# Nanobody design against a cyclic diguanosine monophosphate-binding protein

Target, a cyclic diguanosine monophosphate-binding protein from Gammaproteobacteria: MEDKRLFQRVLFSHDAKLIIAEQQWSTQILDLSLHGFLCTEPSLFPADTGDHVQLELKLGDEHIIKMNAIIAHVDKHMLGMKCHHIDLDSIAELKRLMQLNIANEELLNRDITQLAR

Starting nanobody (VHH), numbered sequentially along the chain: QVQLQESGGGLVQAGGSLRLSCAASGSTSSIRAMGWYRQAPGKEREFVAGITSEGNTRYADSVKGRFTISRDNDTVYLQMNSLKPEDTAVYYCAADVYSPEGNRGEPDYWGQGTQVTVSS

Structure prediction before any mutation:
Amino acid sequence: MEDKRLFQRVLFSHDAKLIIAEQQWSTQILDLSLHGFLCTEPSLFPADTGDHVQLELKLGDEHIIKMNAIIAHVDKHMLGMKCHHIDLDSIAELKRLMQLNIANEELLNRDITQLAR
Amino acid sequence: QVQLQESGGGLVQAGGSLRLSCAASGSTSSIRAMGWYRQAPGKEREFVAGITSEGNTRYADSVKGRFTISRDNDTVYLQMNSLKPEDTAVYYCAADVYSPEGNRGEPDYWGQGTQVTVSS
């Protein structure tokens, strides 16, 4: 059974690209899960709720996540995105990223608990 | 460099119409999107409508069905129908250009703004 913590949203800040009709808009990921993400809305962005947008999240030369997402909502200059389609290489990278972020949060929480004694 | 000049603002009674124009000049071939933002006194500047070089349009929820954005070459128009007192604001034309780095949430260029006042 997969680790259910992988379905949680984690705070994850990283620059990324949103792609529509072969044009790129810069964005910043604000949180992340296996089901979608929250990101900043680029200025004059040409897509709205229900539209398909491709995400390119480049973590390193061989660590690229590509995802087809659907805009689920637009709120206060942010885009809430639902994962529509993601290939096997990208989902493996996304799972690795999620696992690393969960582990880092657990280590930080241990340190905070020790300091708060 | 891109320069933007708005026109067409003014005073109108509620229920009336106005058409704003925004003429772009300079390096206009680099423009990928143009649009309108507005700012009422004491409020943050907010998105109203946008149009890409490919003709894709987008509207803020508060203006859908009442406002129409259109483009003719380097000039963008905002047809504002069924105006309400809540539409009173300074309207700013804005433009984005093609960039490998993209935009970080603010347009690359702004016009000077044109006042729209809707009286009841």

The site centred on a target strand, Gln23 to Gln28, and a neighbouring loop, Glu41 to Asp48, which presented a hydrophobic Leu44 between acidic ends. All structures and binding outcomes here were computed predictions, never measured in an assay. Each candidate was compared with its parent, the best design up to that point. Edits always refer to the nanobody.

Candidate 1. Arg32Asn/Tyr98Leu/Glu101Leu changed three contacts with the target strand. Arg32 in CDR1 had hydrogen-bonded to the Gln24 backbone and packed on Trp25; in CDR3, Tyr98 had hydrogen-bonded to Gln23, and Glu101, through its backbone, to Ser26. Together the edits were predicted to be detrimental to binding. No reliable pose emerged, though leucine could not have kept the tyrosine's hydrogen bond.

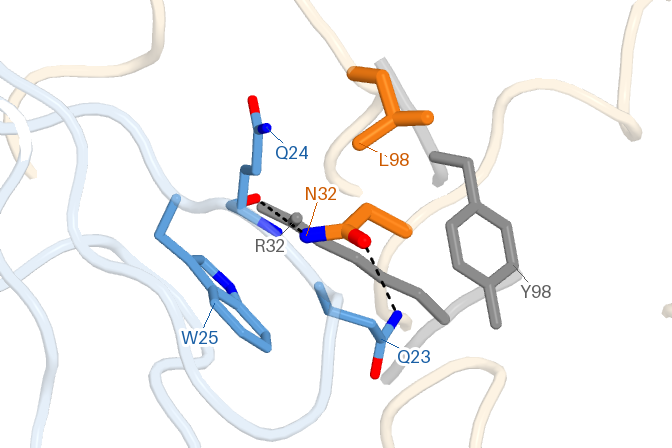
Arg32Asn and Tyr98Leu beside target Gln23, Gln24 and Trp25, with old side chains gray, new ones orange and target residues blue. Each close-up shows one of several predicted models, with close polar atoms joined by dashes; the discussion ignores those that don't recur across predictions.

Candidate 2. Pro107Gln replaced a CDR3 proline that lay against target Ser43. Predicted affinity was lower than the parent's. The placement was uncertain; the proline may have held CDR3 in shape as well as providing packing.

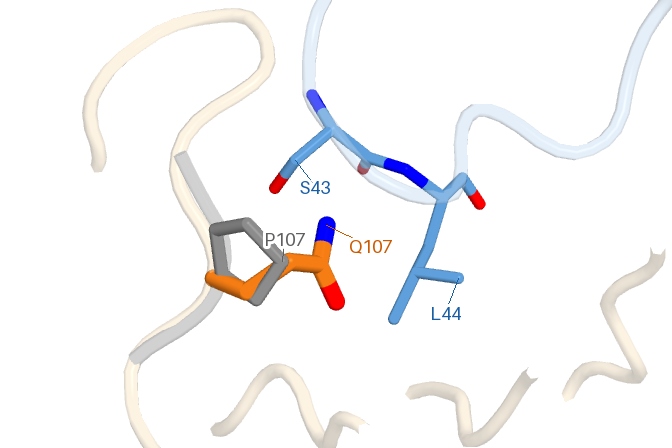
Pro107Gln on the parent's pose, near target Ser43 and Leu44.

Candidate 3. Gly35Ile/Thr52Leu/Asp96Trp enlarged three residues facing the target loop. Gly35 had grazed Leu44, Thr52 in CDR2 had packed on Pro46, and Asp96 in CDR3 had hydrogen-bonded to Ser43 and packed on Leu44. Binding was expected to be much weaker. The complex was poorly defined, perhaps because the combined bulk crowded the loop.

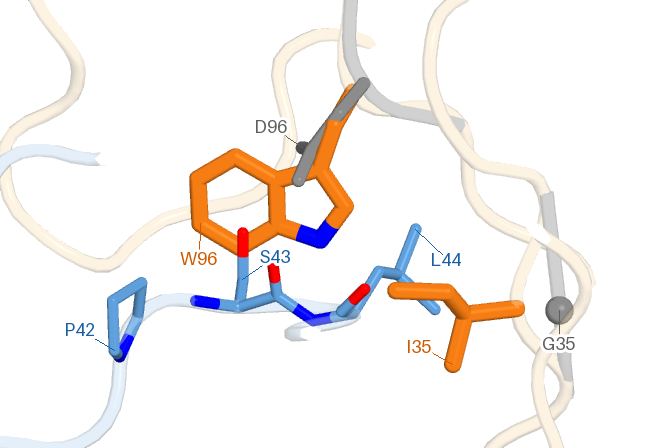
Asp96Trp and Gly35Ile on the parent's pose, near target Pro42, Ser43 and Leu44.

Candidate 4. Ala33Leu/Gly35Glu/Arg58Val altered two small CDR1 residues next to target Leu44, plus the CDR2 arginine that formed a salt bridge with target Glu41 and packed on Ala47 and Asp48. The predicted effect on affinity was strongly detrimental. There was no dependable pose, but a new charge beside a leucine and the loss of one beside acids were both plausible costs.

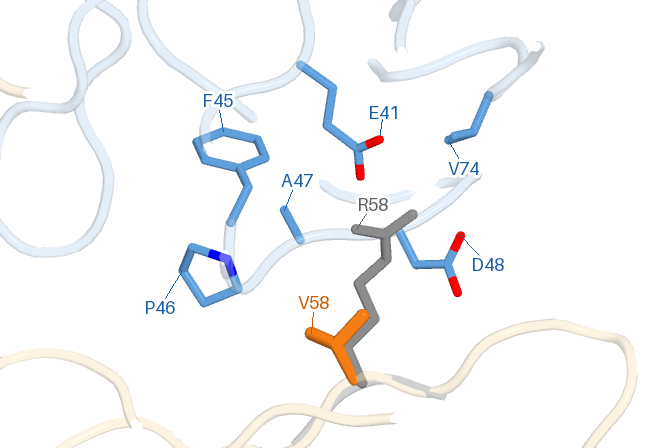
Arg58Val on the parent's pose, near target Glu41, Ala47 and Asp48.

Candidate 5. Arg32Ala/Gly35Ile/Gly105Ser removed the arginine on target Gln24 and Trp25 and replaced two glycines, one brushing target Leu44 and the other, in CDR3, brushing Glu41 and Ser43. These edits were predicted to leave binding about unchanged. The nanobody took a different pose, with Ala32 just reaching target Ser43, Ile35 packed on Leu44 and the Ser105 backbone hydrogen-bonded to His77. The new contacts may have offset the lost ones.

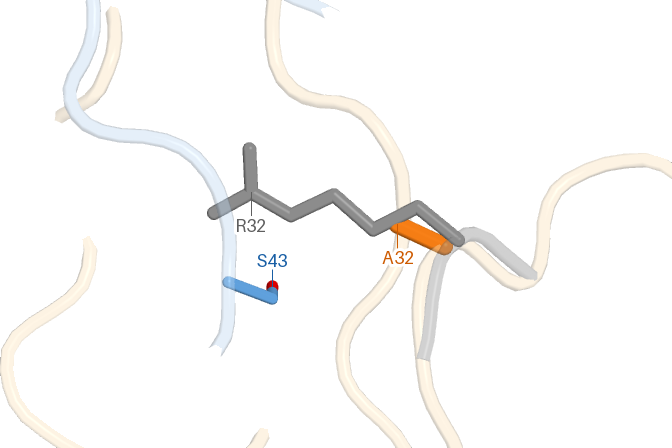
Arg32Ala near target Ser43, with the parent laid onto the new pose.

Candidate 6. Glu101Tyr changed a residue whose backbone hydrogen-bonded to target Ser26. It was predicted to be roughly neutral for binding. The pose changed and Tyr101 found no lasting partner, so the contacts did not explain the tie.

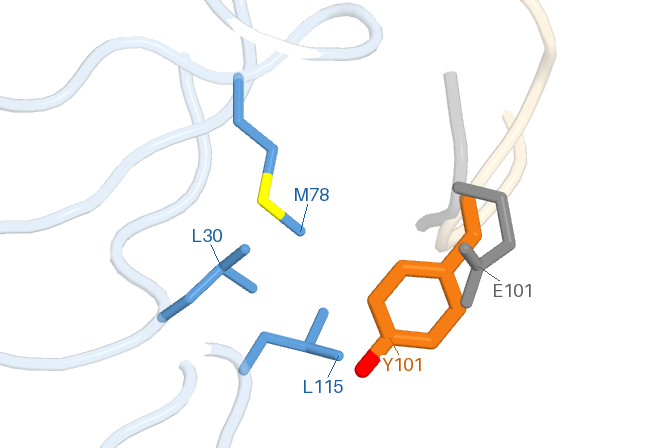
Glu101Tyr with target Leu30, Met78 and Leu115, the parent laid onto the new pose.

Candidate 7. Asp96Glu/Pro100Leu/Glu106Asp lay entirely in CDR3. Asp96 had contacted target Ser43 and Leu44, while the backbones of Pro100 and Glu106 had hydrogen-bonded to target Lys17 and Ser43, respectively. Predicted affinity was far lower. No pose was trustworthy; both acid swaps kept their charge, so altered reach or loop shape may have mattered.

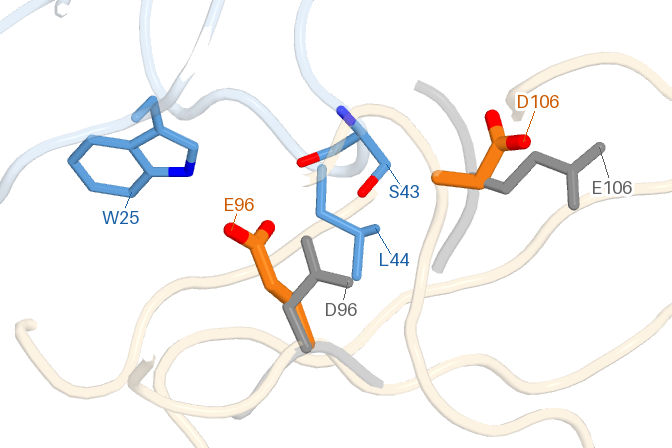
Asp96Glu and Glu106Asp on the parent's pose, near target Trp25, Ser43 and Leu44.

Candidate 8. Ser53Ala/Arg58Val/Glu106Thr changed a CDR2 serine at the edge of target Gln23, the arginine paired with Glu41, and the glutamate whose backbone bound Ser43. Binding was expected to be far weaker than the parent's. The model could not settle on a pose. Valine again ruled out the salt bridge, although its share of the loss was not isolated.

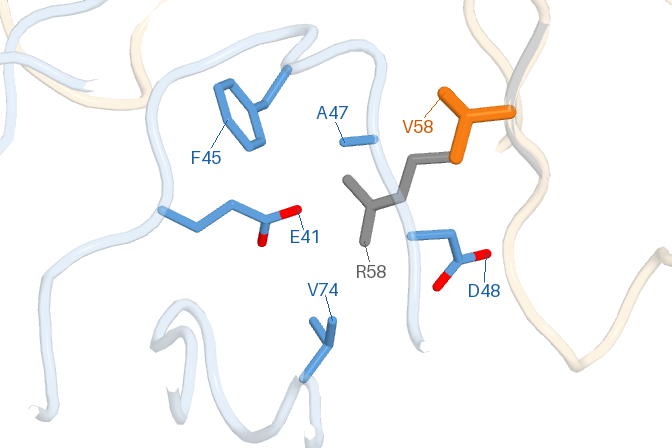
Arg58Val on the parent's pose, near target Glu41, Phe45 and Asp48.

Candidate 9. Arg32Tyr/Pro100Thr/Glu101Leu replaced the arginine on target Gln24 and Trp25 and the CDR3 residues whose backbones bound target Lys17 and Ser26. The predicted effect on affinity was detrimental. Without a credible pose, the cause could not be traced to any one edit.

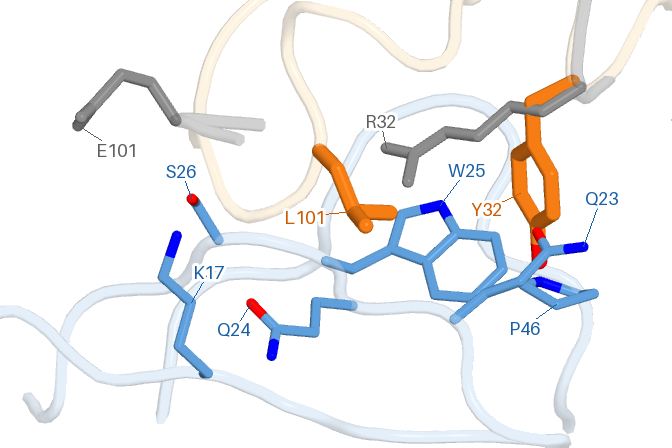
Arg32Tyr and Glu101Leu on the parent's pose, near target Gln24, Trp25 and Ser26.

Candidate 10. Tyr59Arg/Gly102Ala/Asn103Asp changed peripheral residues: Tyr59 had skimmed target Asp48, Gly102 had skimmed Ser26, and Asn103 both Ser26 and Ser43. The set was predicted to weaken binding. The pose was unresolved, and such faint contacts explained little; a change in CDR3 shape was one possibility.

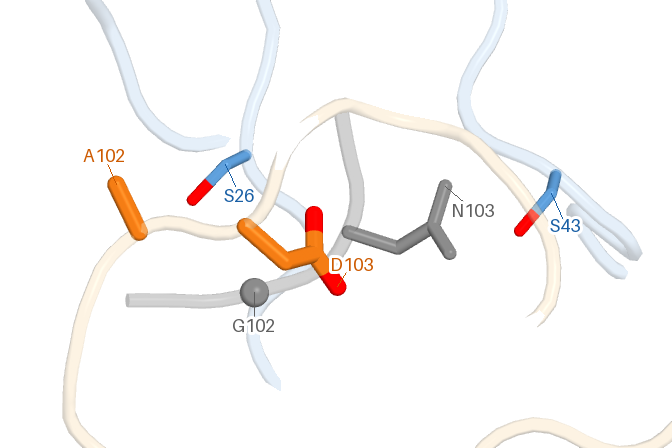
Asn103Asp and Gly102Ala on the parent's pose, near target Ser26 and Ser43.

Candidate 11. Glu54Asn neutralized a CDR2 residue that hydrogen-bonded to target Gln23. It was predicted to make little difference to binding. Asn54 hydrogen-bonded to the target Ala21 backbone and packed on Gln23, while the Pro100 bond to target Lys17 and the Arg104 salt bridge to target Asp15 disappeared. The acid appeared dispensable, with gains and losses roughly balanced.

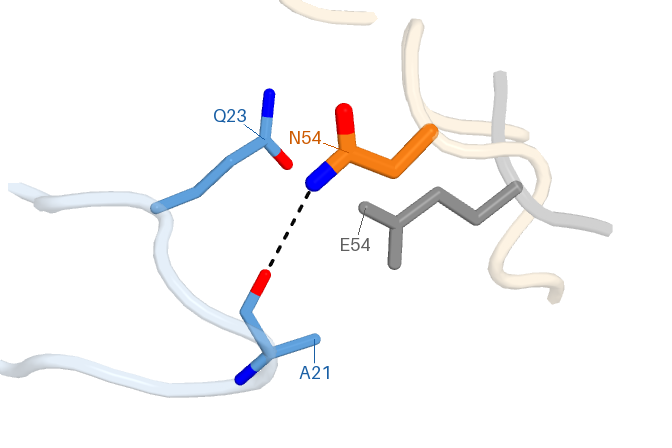
Glu54Asn beside target Ala21 and Gln23.

Candidate 12. Arg58Gln/Ala95Pro/Glu101Ser changed the partner of target Glu41, a CDR3 alanine marginally in contact with Leu44, and the residue whose backbone bound Ser26. Predicted affinity fell below the parent's. No clear pose was found. The lost charge or a proline distorting the base of CDR3 could have contributed.

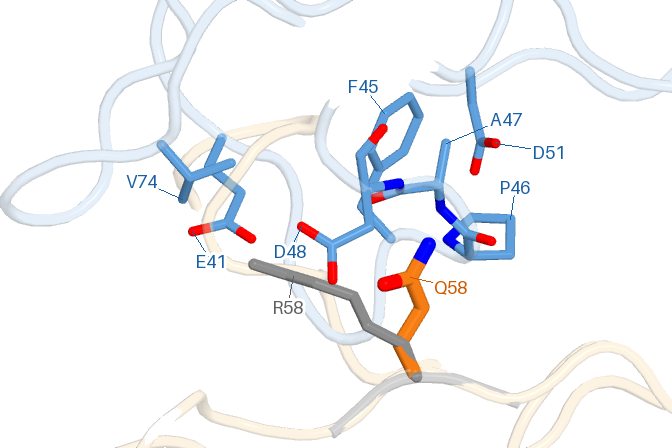
Arg58Gln on the parent's pose, near target Glu41, Ala47 and Asp48.

Candidate 13. Gly35Ala/Ala94Asn/Asp96Gly altered two residues at the fringe of target Leu44 and the aspartate that packed on it and bonded to Ser43. Much weaker binding was expected. The arrangement was uncertain, but Gly96 had no side chain to offer Ser43, and Asn94 may have been too polar near the leucine.

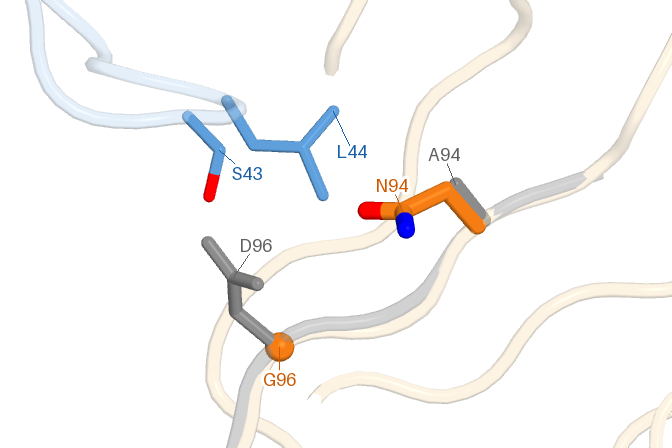
Asp96Gly and Ala94Asn on the parent's pose, near target Ser43 and Leu44.

Candidate 14. Arg32Tyr, this time alone, replaced the contact with target Gln24 and Trp25. Its predicted effect on affinity was severely detrimental, and no convincing pose remained. A rigid ring probably could not combine the backbone hydrogen bond with packing on the tryptophan. Why the loss was milder in candidate 9, which included this edit, was unclear.

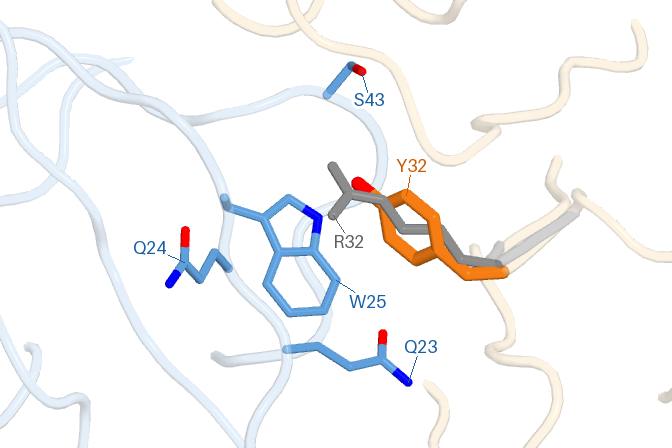
Arg32Tyr on the parent's pose, near target Gln23, Gln24 and Trp25.

Candidate 15. Arg58Lys/Pro100Tyr/Gly102Phe changed the arginine paired with target Glu41 and put aromatics where CDR3 had bonded to Lys17 and grazed Ser26. The set was predicted to weaken binding greatly. The pose was indeterminate. Lysine preserved the charge, so the two rings in CDR3 were the likelier, though unproven, cause.

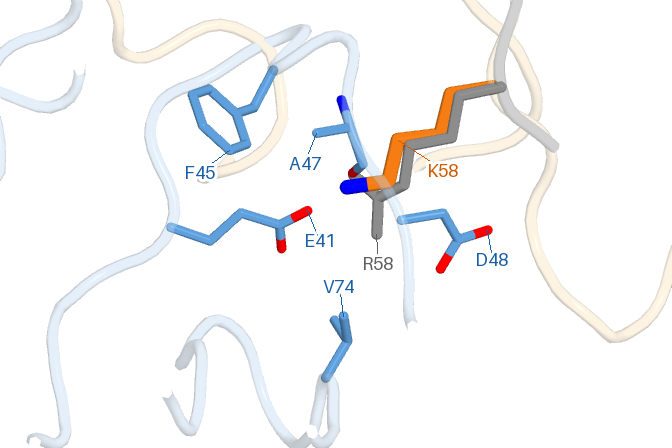
Arg58Lys on the parent's pose, near target Glu41, Ala47 and Asp48.

Candidate 16. Arg32His put a smaller ring in place of the arginine on target Gln24 and Trp25. It was predicted to be detrimental to binding, with no well-supported pose. Like tyrosine, histidine may have lacked the flexibility to make both contacts.

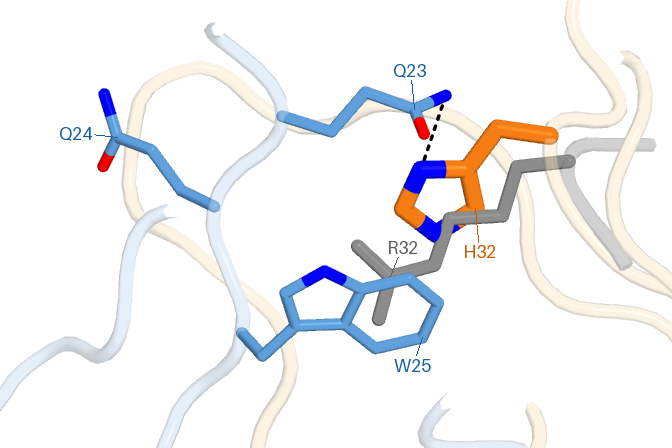
Arg32His near target Gln23, Gln24 and Trp25.

Candidate 17. Arg32Gln/Asp96Arg/Pro100Thr changed the residues contacting target Gln24 and Trp25, Ser43 and Leu44, and Lys17, respectively. Predicted affinity was higher, and this candidate became the parent. Gln32 kept both of the arginine's contacts, suggesting that a flexible hydrogen-bonding side chain sufficed without a charge. Arg96 still bonded to target Ser43 and now packed on Trp25, while Thr100 only brushed Lys17 and Ser26. Arg58 gained a salt bridge to target Asp48, and the Ser99 backbone a hydrogen bond to Ser26. Arg96's reach from target loop to strand may have helped, but no edit was tested alone.

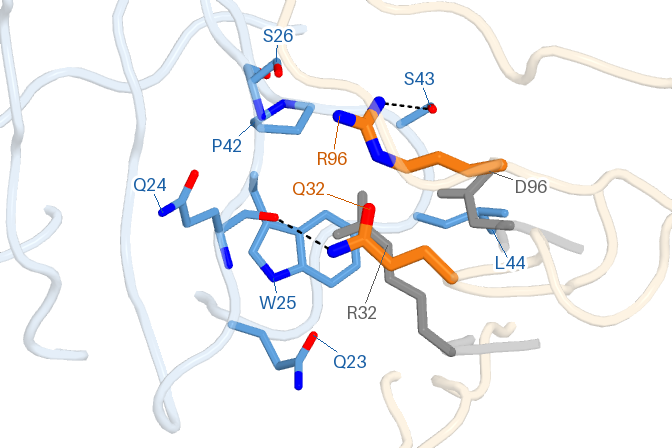
Asp96Arg and Arg32Gln beside target Gln24, Trp25, Ser43 and Leu44.

Candidate 18. Gly105Tyr added a ring where the parent had only glanced off target Glu41 and Ser43. Binding was expected to be stronger, and the edit was carried forward. Tyr105 packed on target His77, and Arg96 gained a hydrogen bond to the target Ser26 backbone. The ring probably covered surface that glycine had left unused.

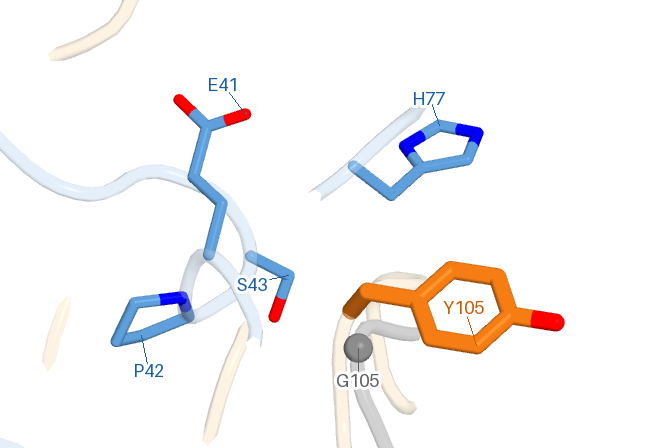
Gly105Tyr beside target Glu41, Ser43 and His77.

Candidate 19. Glu54Arg/Asn56Phe/Arg58Lys reworked CDR2. Glu54 had bonded to and packed on target Gln23, and Asn56 had grazed Ala21 and Pro46. Arg58 had formed salt bridges with target Glu41 and Asp48, bonded to the Phe45 backbone and packed on Pro46. The predicted effect on affinity was beneficial, and all three edits were kept. Arg54 formed a salt bridge with target Glu22 and packed on Gln23, and Phe56 packed on Ala21 and Glu22. Lys58 made neither salt bridge, but packed on target Pro46 and Asp48 and bonded to the Ala47 backbone. Ser53 gained a hydrogen bond to target Gln23, while Arg96 lost its bond to Ser26. The new charge pairing and packing around Glu22 plausibly outweighed the losses.

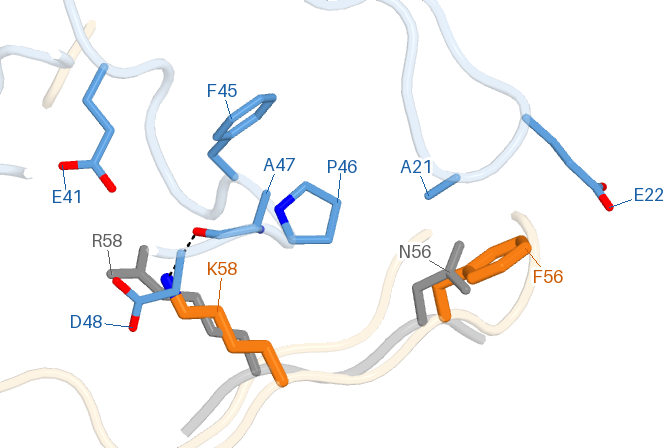
Arg58Lys and Asn56Phe beside target Ala21, Glu22, Pro46, Ala47 and Asp48.

Candidate 19 was the best design overall, with a confidently modelled interface and far better predicted binding than the start. It carried Arg32Gln/Glu54Arg/Asn56Phe/Arg58Lys/Asp96Arg/Pro100Thr/Gly105Tyr.

Final sequence: QVQLQESGGGLVQAGGSLRLSCAASGSTSSIQAMGWYRQAPGKEREFVAGITSRGFTKYADSVKGRFTISRDNDTVYLQMNSLKPEDTAVYYCAARVYSTEGNRYEPDYWGQGTQVTVSS

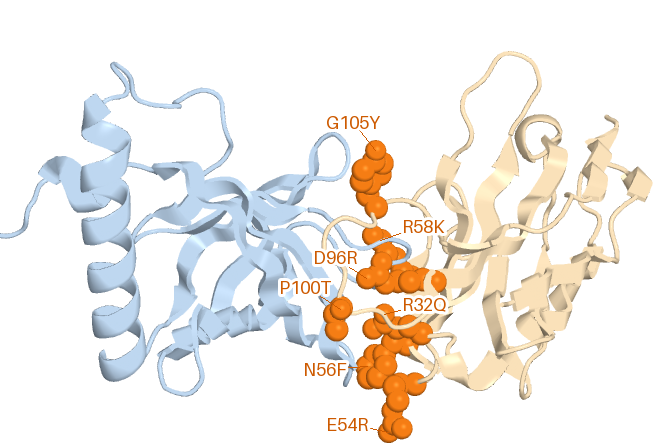
The final complex, with the target pale blue, the nanobody pale orange and side chains that differ from the start as orange spheres.

The predictions favored a binder that gripped both the target strand and the loop. On the strand, they favored a flexible hydrogen-bond donor at nanobody position 32, glutamine or arginine, against target Gln24 and Trp25, with Ser53 and Tyr98 bonding to Gln23. The best design spanned target Trp25 and Ser43 with Arg96 and enclosed Leu44 with Ala33, Tyr37, Phe47 and Pro107. At the edges, the predictions favored an aromatic at 105 against target His77 and, as a set, a positive residue at 54 and an aromatic at 56 by Glu22, with a long basic side chain at 58 along Pro46 to Asp48. They disfavored rings at 32 and the loss of Pro107 to glutamine. On the weaker evidence of combined edits, they also argued against neutral residues at 58, heavy bulk or new polarity around target Leu44, and replacing Gly102, whose backbone bonded to target Gln28 and Thr40 in the final model.